# Changes to a minibinder against nucleoid-associated protein KDA58_15590

The target is nucleoid-associated protein KDA58_15590 from a Planctomycetaceae bacterium.

Target sequence: MFQGLAQMAKLLSNPQEIQNQAQQMKSRLADMRLPGDAAEGRVQVEASGDHRILSISIDEQLLQEGPEIVQGHVLSACNAALERARSAAAQELSQLTSGLGLPGLDKFLG

Starting binder: SAAEEMMEAIEEFIEKADEAKEALRGASKEALKRRVDEVLEEAKEEARRRLERLKREGEPGAEEAHEVALRAFQMIRWLFPLQLELN

All structures and binding outcomes described here are computed, not measured.

## Ala17 to Leu, Arg71 to Lys, Trp78 to Phe

In the starting binder, the first parent, Ala17 touches target Phe108, Arg71 target Pro15, and Trp78 target Ala22 and Lys26. This candidate has far lower predicted affinity and is set aside. No reliable complex emerges. Leucine may crowd target Phe108, but the three effects cannot be separated.

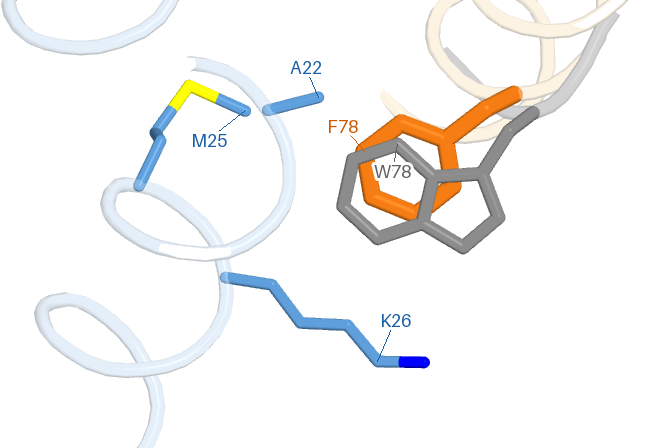
Trp78 to Phe, overlaid on the parent's pose, with the old side chain gray, the new one orange, and target Ala22, Met25 and Lys26 blue. Throughout, dashed lines are the polar contacts of just the one model drawn; the description keeps to bonds found in a majority of the models.

## Lys21 to Asp

Binder Lys21 rests against target Phe108 and hydrogen-bonds to its backbone. With aspartate in place, predicted binding is much weaker than the parent's. The binder's placement becomes uncertain, probably because a short acid can neither donate that bond nor cover the ring.

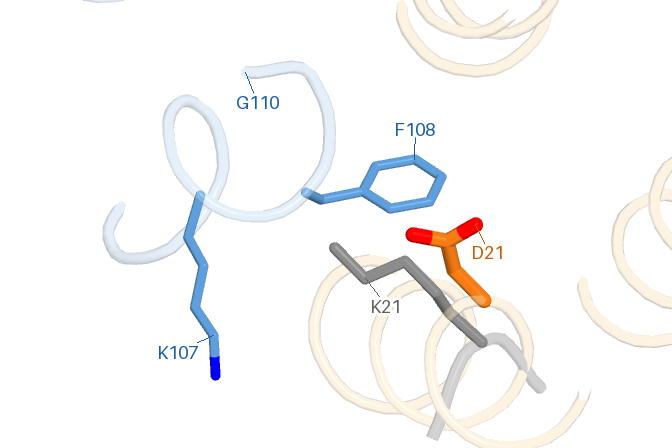
Lys21 to Asp near target Lys107, Phe108 and Gly110.

## Gln83 to Trp, Leu86 to Tyr, Asn87 to Gln

Binder Gln83 touches target Leu93 and Leu109 and hydrogen-bonds to the Gly110 backbone. Leu86 meets target Ala89, Ala90 and Leu93, while Asn87 grazes target Gly110. Predicted affinity rises, and this candidate becomes the parent.

Trp83 keeps the glutamine's contacts and adds a bond to the target Leu109 backbone. Tyr86 reaches target Lys26, Leu29, Asp50 and Ala89, and its backbone bonds to His51. Gln87 remains peripheral. The two rings plausibly bury more surface, though neither is tested alone.

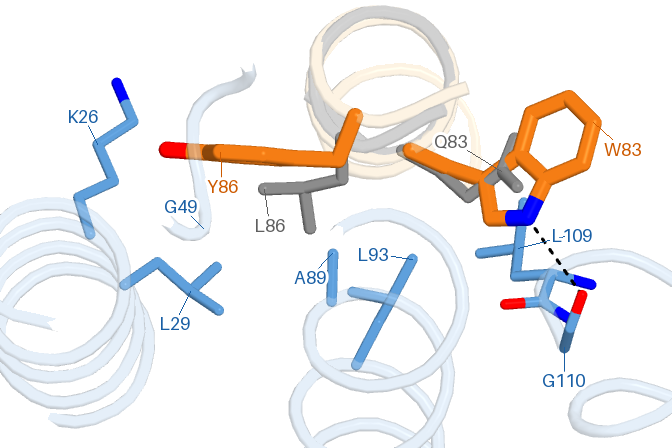
Leu86 to Tyr and Gln83 to Trp near target Lys26, Leu29, Ala89, Leu93 and Leu109.

## Glu4 to Lys

Binder Glu4 touches target Phe2. The lysine candidate matches the parent in predicted affinity and is not adopted. Lys4 finds no lasting partner, suggesting that this contact matters little.

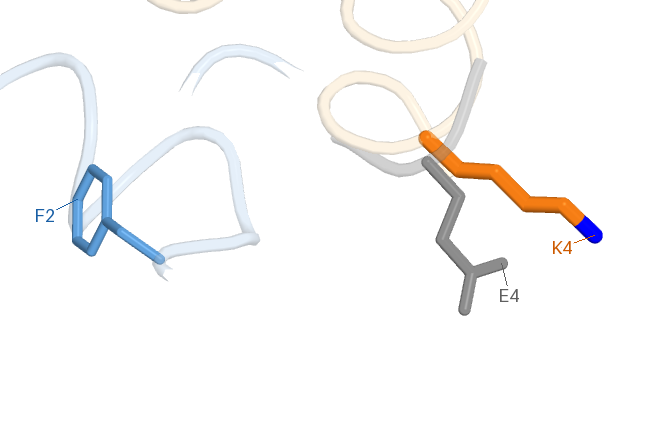
Glu4 to Lys beside target Phe2.

## Glu4 to Val, Lys21 to Asp, Leu79 to Trp

Binder Glu4 meets target Phe2, Lys21 bonds to the backbone of target Lys107 and Phe108, and Leu79 touches target Leu109. With these changes, modelled binding is far weaker, and no dependable pose remains. Asp21 was already damaging alone, so the other changes cannot be judged.

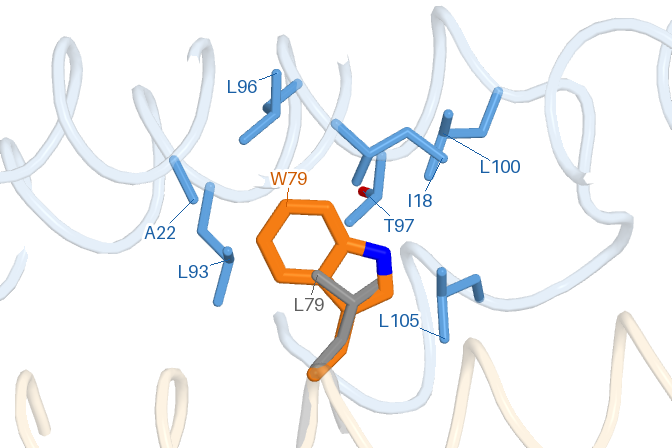
Leu79 to Trp among target Ile18, Leu93, Leu96 and Leu100.

## Ile10 to Glu, Leu82 to Ile

Binder Ile10 lies against target Leu102, and Leu82 against target Met25 and Lys26. Predicted affinity falls sharply. Both replacements only brush the target, and binder Asp18 loses its salt bridge to target Lys107. A charge beside leucine and altered branching at position 82 may both loosen the packing.

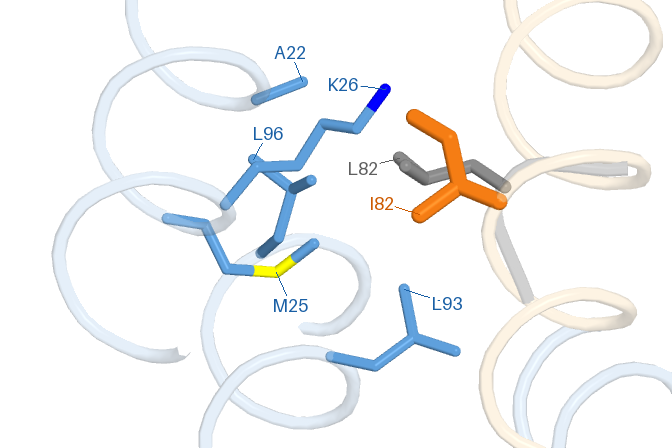
Leu82 to Ile near target Ala22, Met25 and Lys26.

## Trp83 to Arg, Tyr86 to Leu

Binder Trp83 covers target Leu93 and Leu109, while Tyr86 spans target Lys26, Leu29, Asp50 and Ala89. This candidate has lower computed affinity than the parent. Arg83 preserves the tryptophan's contacts, but Leu86 gives up target Lys26, Asp50 and His51. Shorter reach may be responsible, as may a charge placed among leucines.

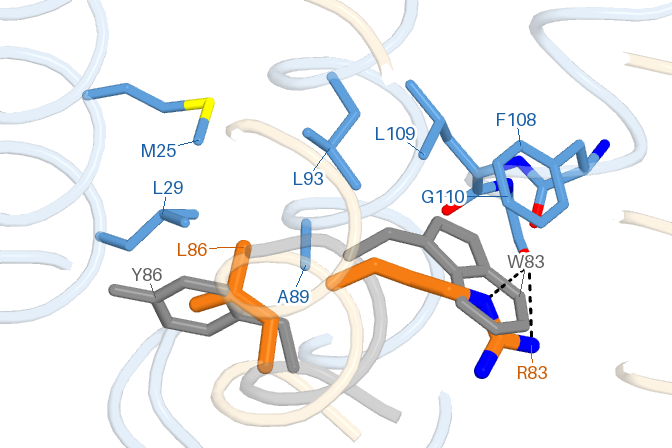
Tyr86 to Leu and Trp83 to Arg near target Leu29, Ala89, Leu93 and Leu109.

## Lys21 to Met, Met75 to Ser

Binder Lys21 bonds to the target backbone at Lys107 and Phe108, and Met75 sits among target Met8, Leu12 and Leu100. With both replaced, expected binding is much weaker, and the complex is poorly defined. Methionine lacks lysine's hydrogen-bond donor, and serine probably leaves a hydrophobic hollow unfilled.

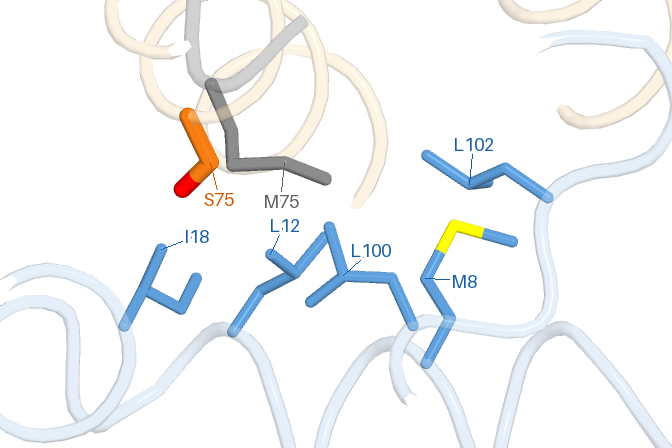
Met75 to Ser near target Met8, Leu12 and Leu100.

## Ile14 to Val, Phe80 to Val

Binder Ile14 contacts target Leu102, Gly104 and Leu105, and Phe80 contacts target Phe108. Predicted affinity drops. Val14 retains only target Gly104, while Val80 still reaches Phe108. Smaller side chains likely fill this nonpolar region less completely.

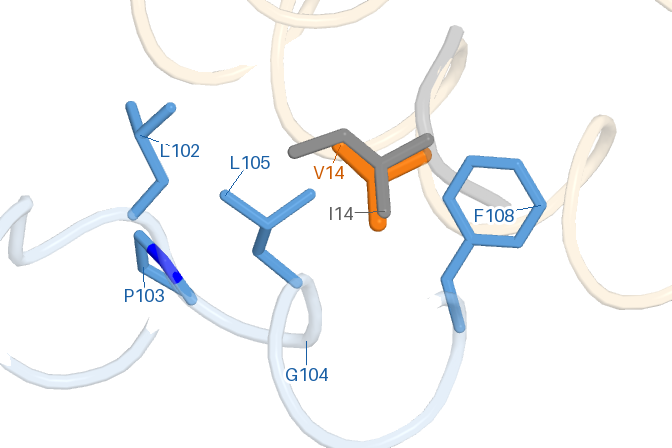
Ile14 to Val near target Leu102, Gly104 and Leu105.

## Val68 to Ile, Tyr86 to Ser

Binder Val68 meets target Leu5, Met8 and Ala9, while Tyr86 stretches from target Ala89 to Asp50. Modelled affinity decreases relative to the parent. Ile68 keeps the same neighbors, but Ser86 touches only target Ala89, making the missing ring the likelier cause.

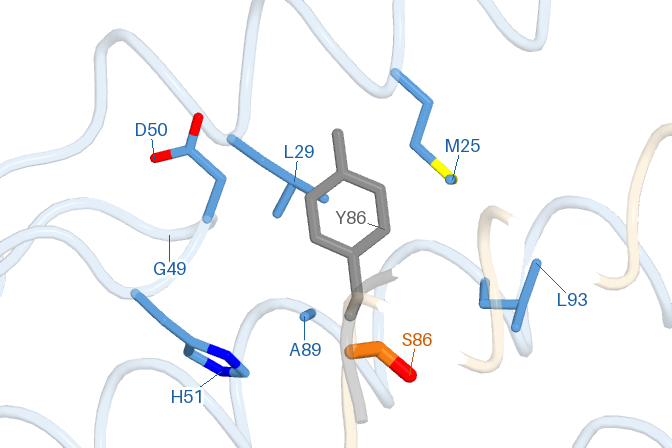
Tyr86 to Ser near target Leu29, Asp50 and Ala89.

## Ile14 to Val, Leu82 to Phe, Glu85 to Asp

Binder Ile14 touches target Leu102, Gly104 and Leu105. Leu82 meets target Met25 and Lys26, and Glu85 forms a salt bridge with that lysine. With these changes, predicted binding is far weaker. Val14 trades target Leu105 for Phe108, Phe82 adds target Ala22, and Asp85 loses the bridge. The contacts do not readily explain so large a drop.

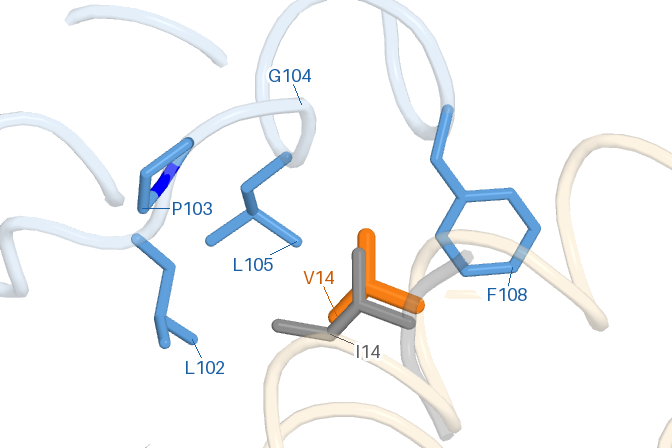
Ile14 to Val near target Leu102, Leu105 and Phe108.

## Trp78 to Phe, Glu85 to Asp

Binder Trp78 rests on target Ile18, Gln19 and Ala22, and Glu85 pairs with target Lys26. Computed affinity rises, and this candidate becomes the parent. Phe78 keeps target Gln19 and Ala22, while Asp85 has no persistent partner. The contacts leave the gain unexplained, but the salt bridge appears dispensable. Each change appeared earlier in a much weaker candidate, which shows how accompanying changes can obscure an effect.

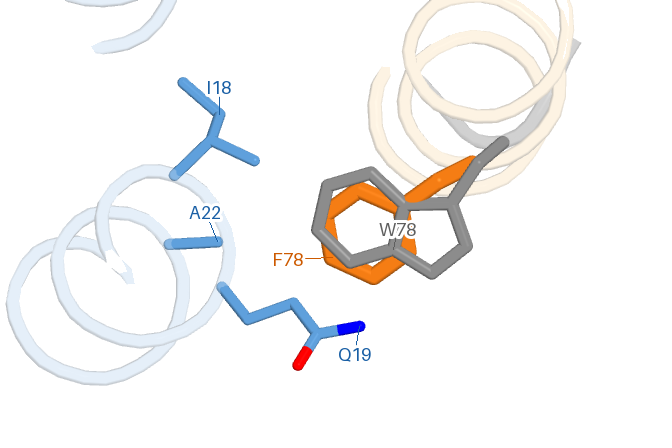
Trp78 to Phe beside target Ile18, Gln19 and Ala22.

## Asp18 to Asn, Arg71 to Lys, Met75 to Tyr

Binder Asp18 touches target Phe108 and forms a salt bridge with Lys107. Arg71 meets target Leu12, and Met75 target Leu100. Predicted affinity matches that of the parent, which is retained. Asn18 loses the bridge and Lys71 keeps its neighbor. Tyr75 adds target Leu12, Ile18 and a bond to the Leu96 backbone, so gains and losses may cancel.

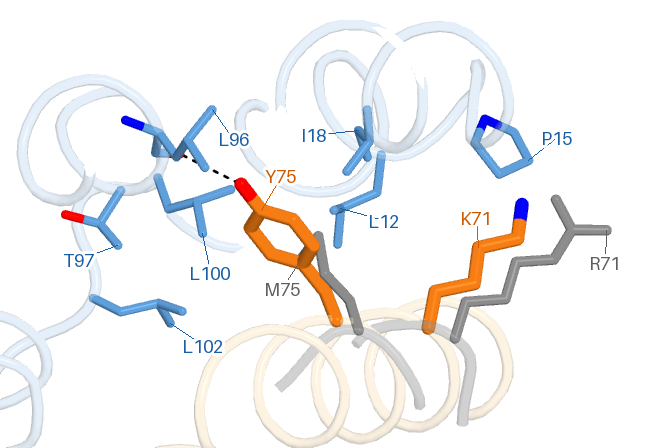
Met75 to Tyr and Arg71 to Lys near target Leu12, Ile18, Leu96 and Leu100.

## Asp18 to Asn, Glu22 to Lys, Tyr86 to Leu

Binder Asp18 pairs with target Lys107, Glu22 has no regular partner, and Tyr86 touches target Leu29, Asp50 and Ala89. With these changes, expected binding is weaker. Asn18 loses target Lys107, Lys22 brings a like charge near it, and Leu86 exchanges target Asp50 for Met25. Repulsion and reduced reach could both contribute.

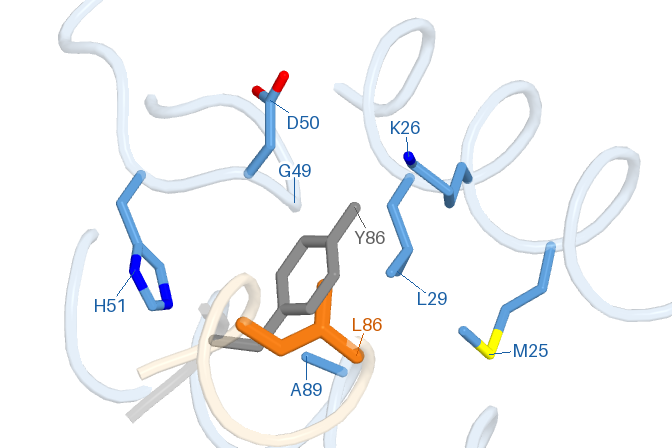
Tyr86 to Leu near target Met25, Leu29, Asp50 and Ala89.

## Ile10 to Phe, Phe80 to Val

Binder Ile10 grazes target Met8 and Leu102, while Phe80 lies against target Phe108. Predicted affinity falls. Phe10 engages target Leu102 and Pro103, but Val80 hardly reaches Phe108, and binder Asp18 loses its salt bridge. Both Val80 candidates rank below their parents, hinting that this position needs bulk.

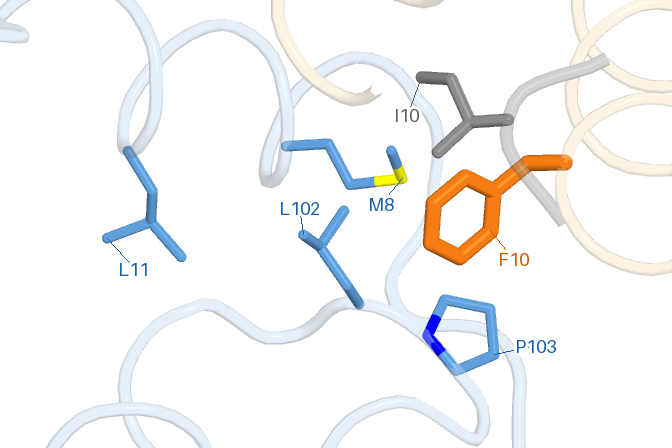
Ile10 to Phe near target Met8, Leu102 and Pro103.

## Ala3 to Pro, Glu45 to Arg, Tyr86 to Leu

Binder Ala3 touches target Leu5, Glu45 is outside the interface, and Tyr86 meets target Leu29, Asp50 and Ala89. This candidate has lower modelled affinity. Pro3 only skims target Met8, and Arg45 stays unengaged. Leu86 shifts toward target Arg86 and Ala90, leaving Leu29 and Asp50. Losing tyrosine again seems costly, although it is never changed alone.

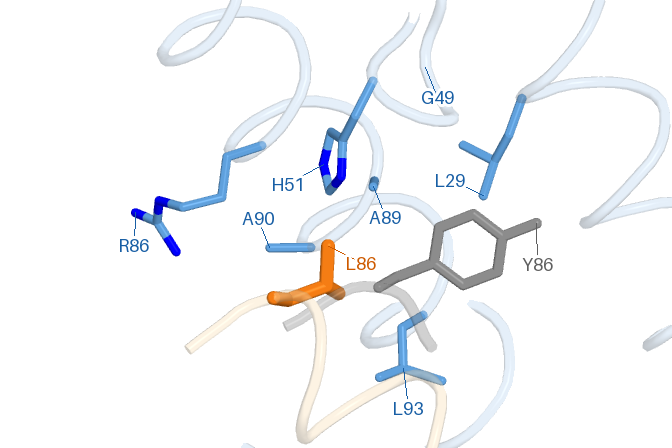
Tyr86 to Leu near target Leu29, Arg86, Ala89 and Ala90.

## Pro81 to Leu

Binder Pro81, in the third helix, makes no consistent target contact. With leucine in place, predicted binding is stronger, and this candidate becomes the parent. Leu81 makes no lasting contact either, but its neighbors adjust: binder Met75 gains target Met8, Ile76 trades target Phe108 for Leu102, and Leu79 loses target Leu109. Removing proline restores a backbone amide, which probably regularizes the helix carrying much of the interface.

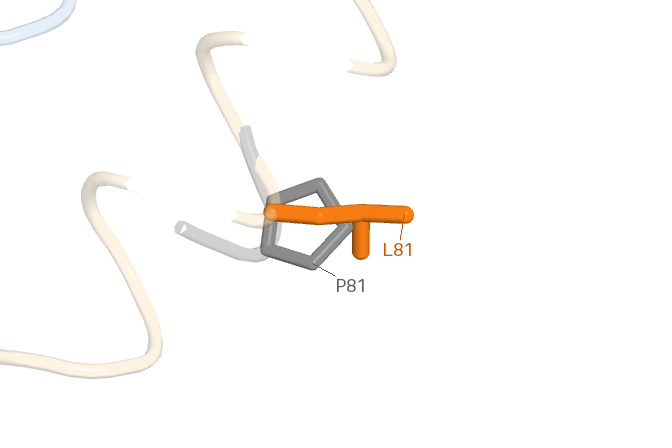
Pro81 to Leu, with no target residue near enough to draw.

## Asp18 to Leu, Leu82 to His

Binder Asp18 forms a salt bridge with target Lys107, and Leu82 nestles among target Ala22, Met25, Lys26 and Leu93. Predicted affinity falls steeply. Leu18 keeps its neighbors but not the bridge, and His82 loses target Lys26 and Leu93. A polar ring may fit poorly there, and the lost charge pair may add to the cost.

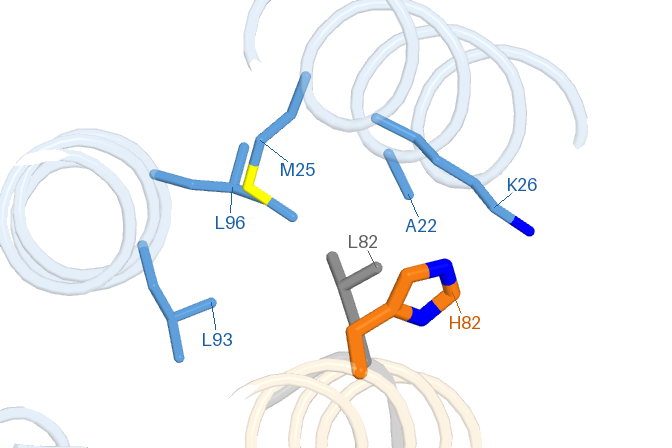
Leu82 to His near target Ala22, Met25, Lys26 and Leu93.

## Phe78 to Arg, Gln87 to Glu

Binder Phe78 covers target Ile18, Gln19 and Ala22, while Gln87 brushes target His51. Computed affinity decreases relative to the parent. Arg78 barely reaches target Gln19, and a new salt bridge from Glu87 to target Arg86 apparently cannot offset the lost aromatic packing.

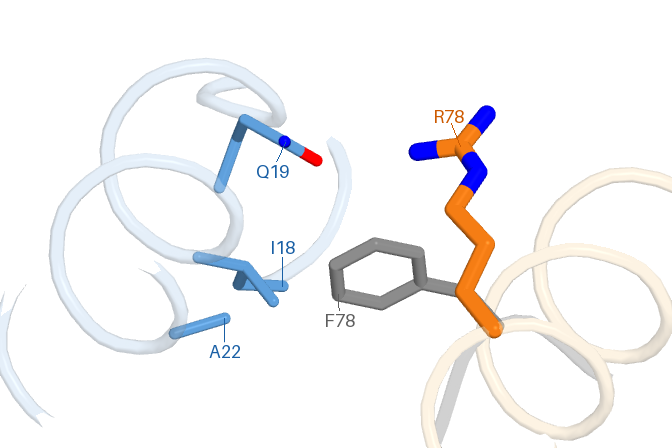
Phe78 to Arg beside target Ile18, Gln19 and Ala22.

## The best design and what the target favors

The best design is the Pro81 to Leu candidate, which also inherits Trp78 to Phe, Gln83 to Trp, Glu85 to Asp, Leu86 to Tyr and Asn87 to Gln. Its predicted binding is far stronger than the starting binder's, and its modelled interface is confident.

Final sequence: SAAEEMMEAIEEFIEKADEAKEALRGASKEALKRRVDEVLEEAKEEARRRLERLKREGEPGAEEAHEVALRAFQMIRFLFLLWLDYQ

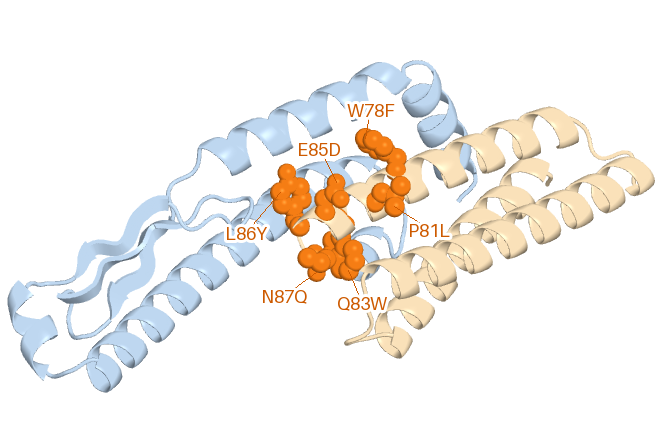
The final complex, with the target pale blue, the binder pale orange and side chains that differ from the start as orange spheres.

The predictions favor a largely hydrophobic face built from two helices. On the binder's first helix, they favor Ile14 against target Leu102 and Leu105, Asp18 paired with target Lys107, and especially Lys21 donating hydrogen bonds to the backbone at target Phe108.

On the third helix, they favor a large side chain at 75, phenylalanines at 78 and 80, and a helix-friendly residue at 81. Leucine appears to suit 82, since all three replacements occur in far weaker candidates. Trp83 against target Leu93 and Leu109, with Tyr86 reaching target Leu29 and Asp50, completes the face.

The predictions disfavor removing the donor at 21, shrinking the packing residues, putting charges against nonpolar patches and keeping proline at 81. Peripheral salt bridges seem to matter less than packing. Apart from positions 21 and 81, these preferences rest on combined changes and are correspondingly less certain.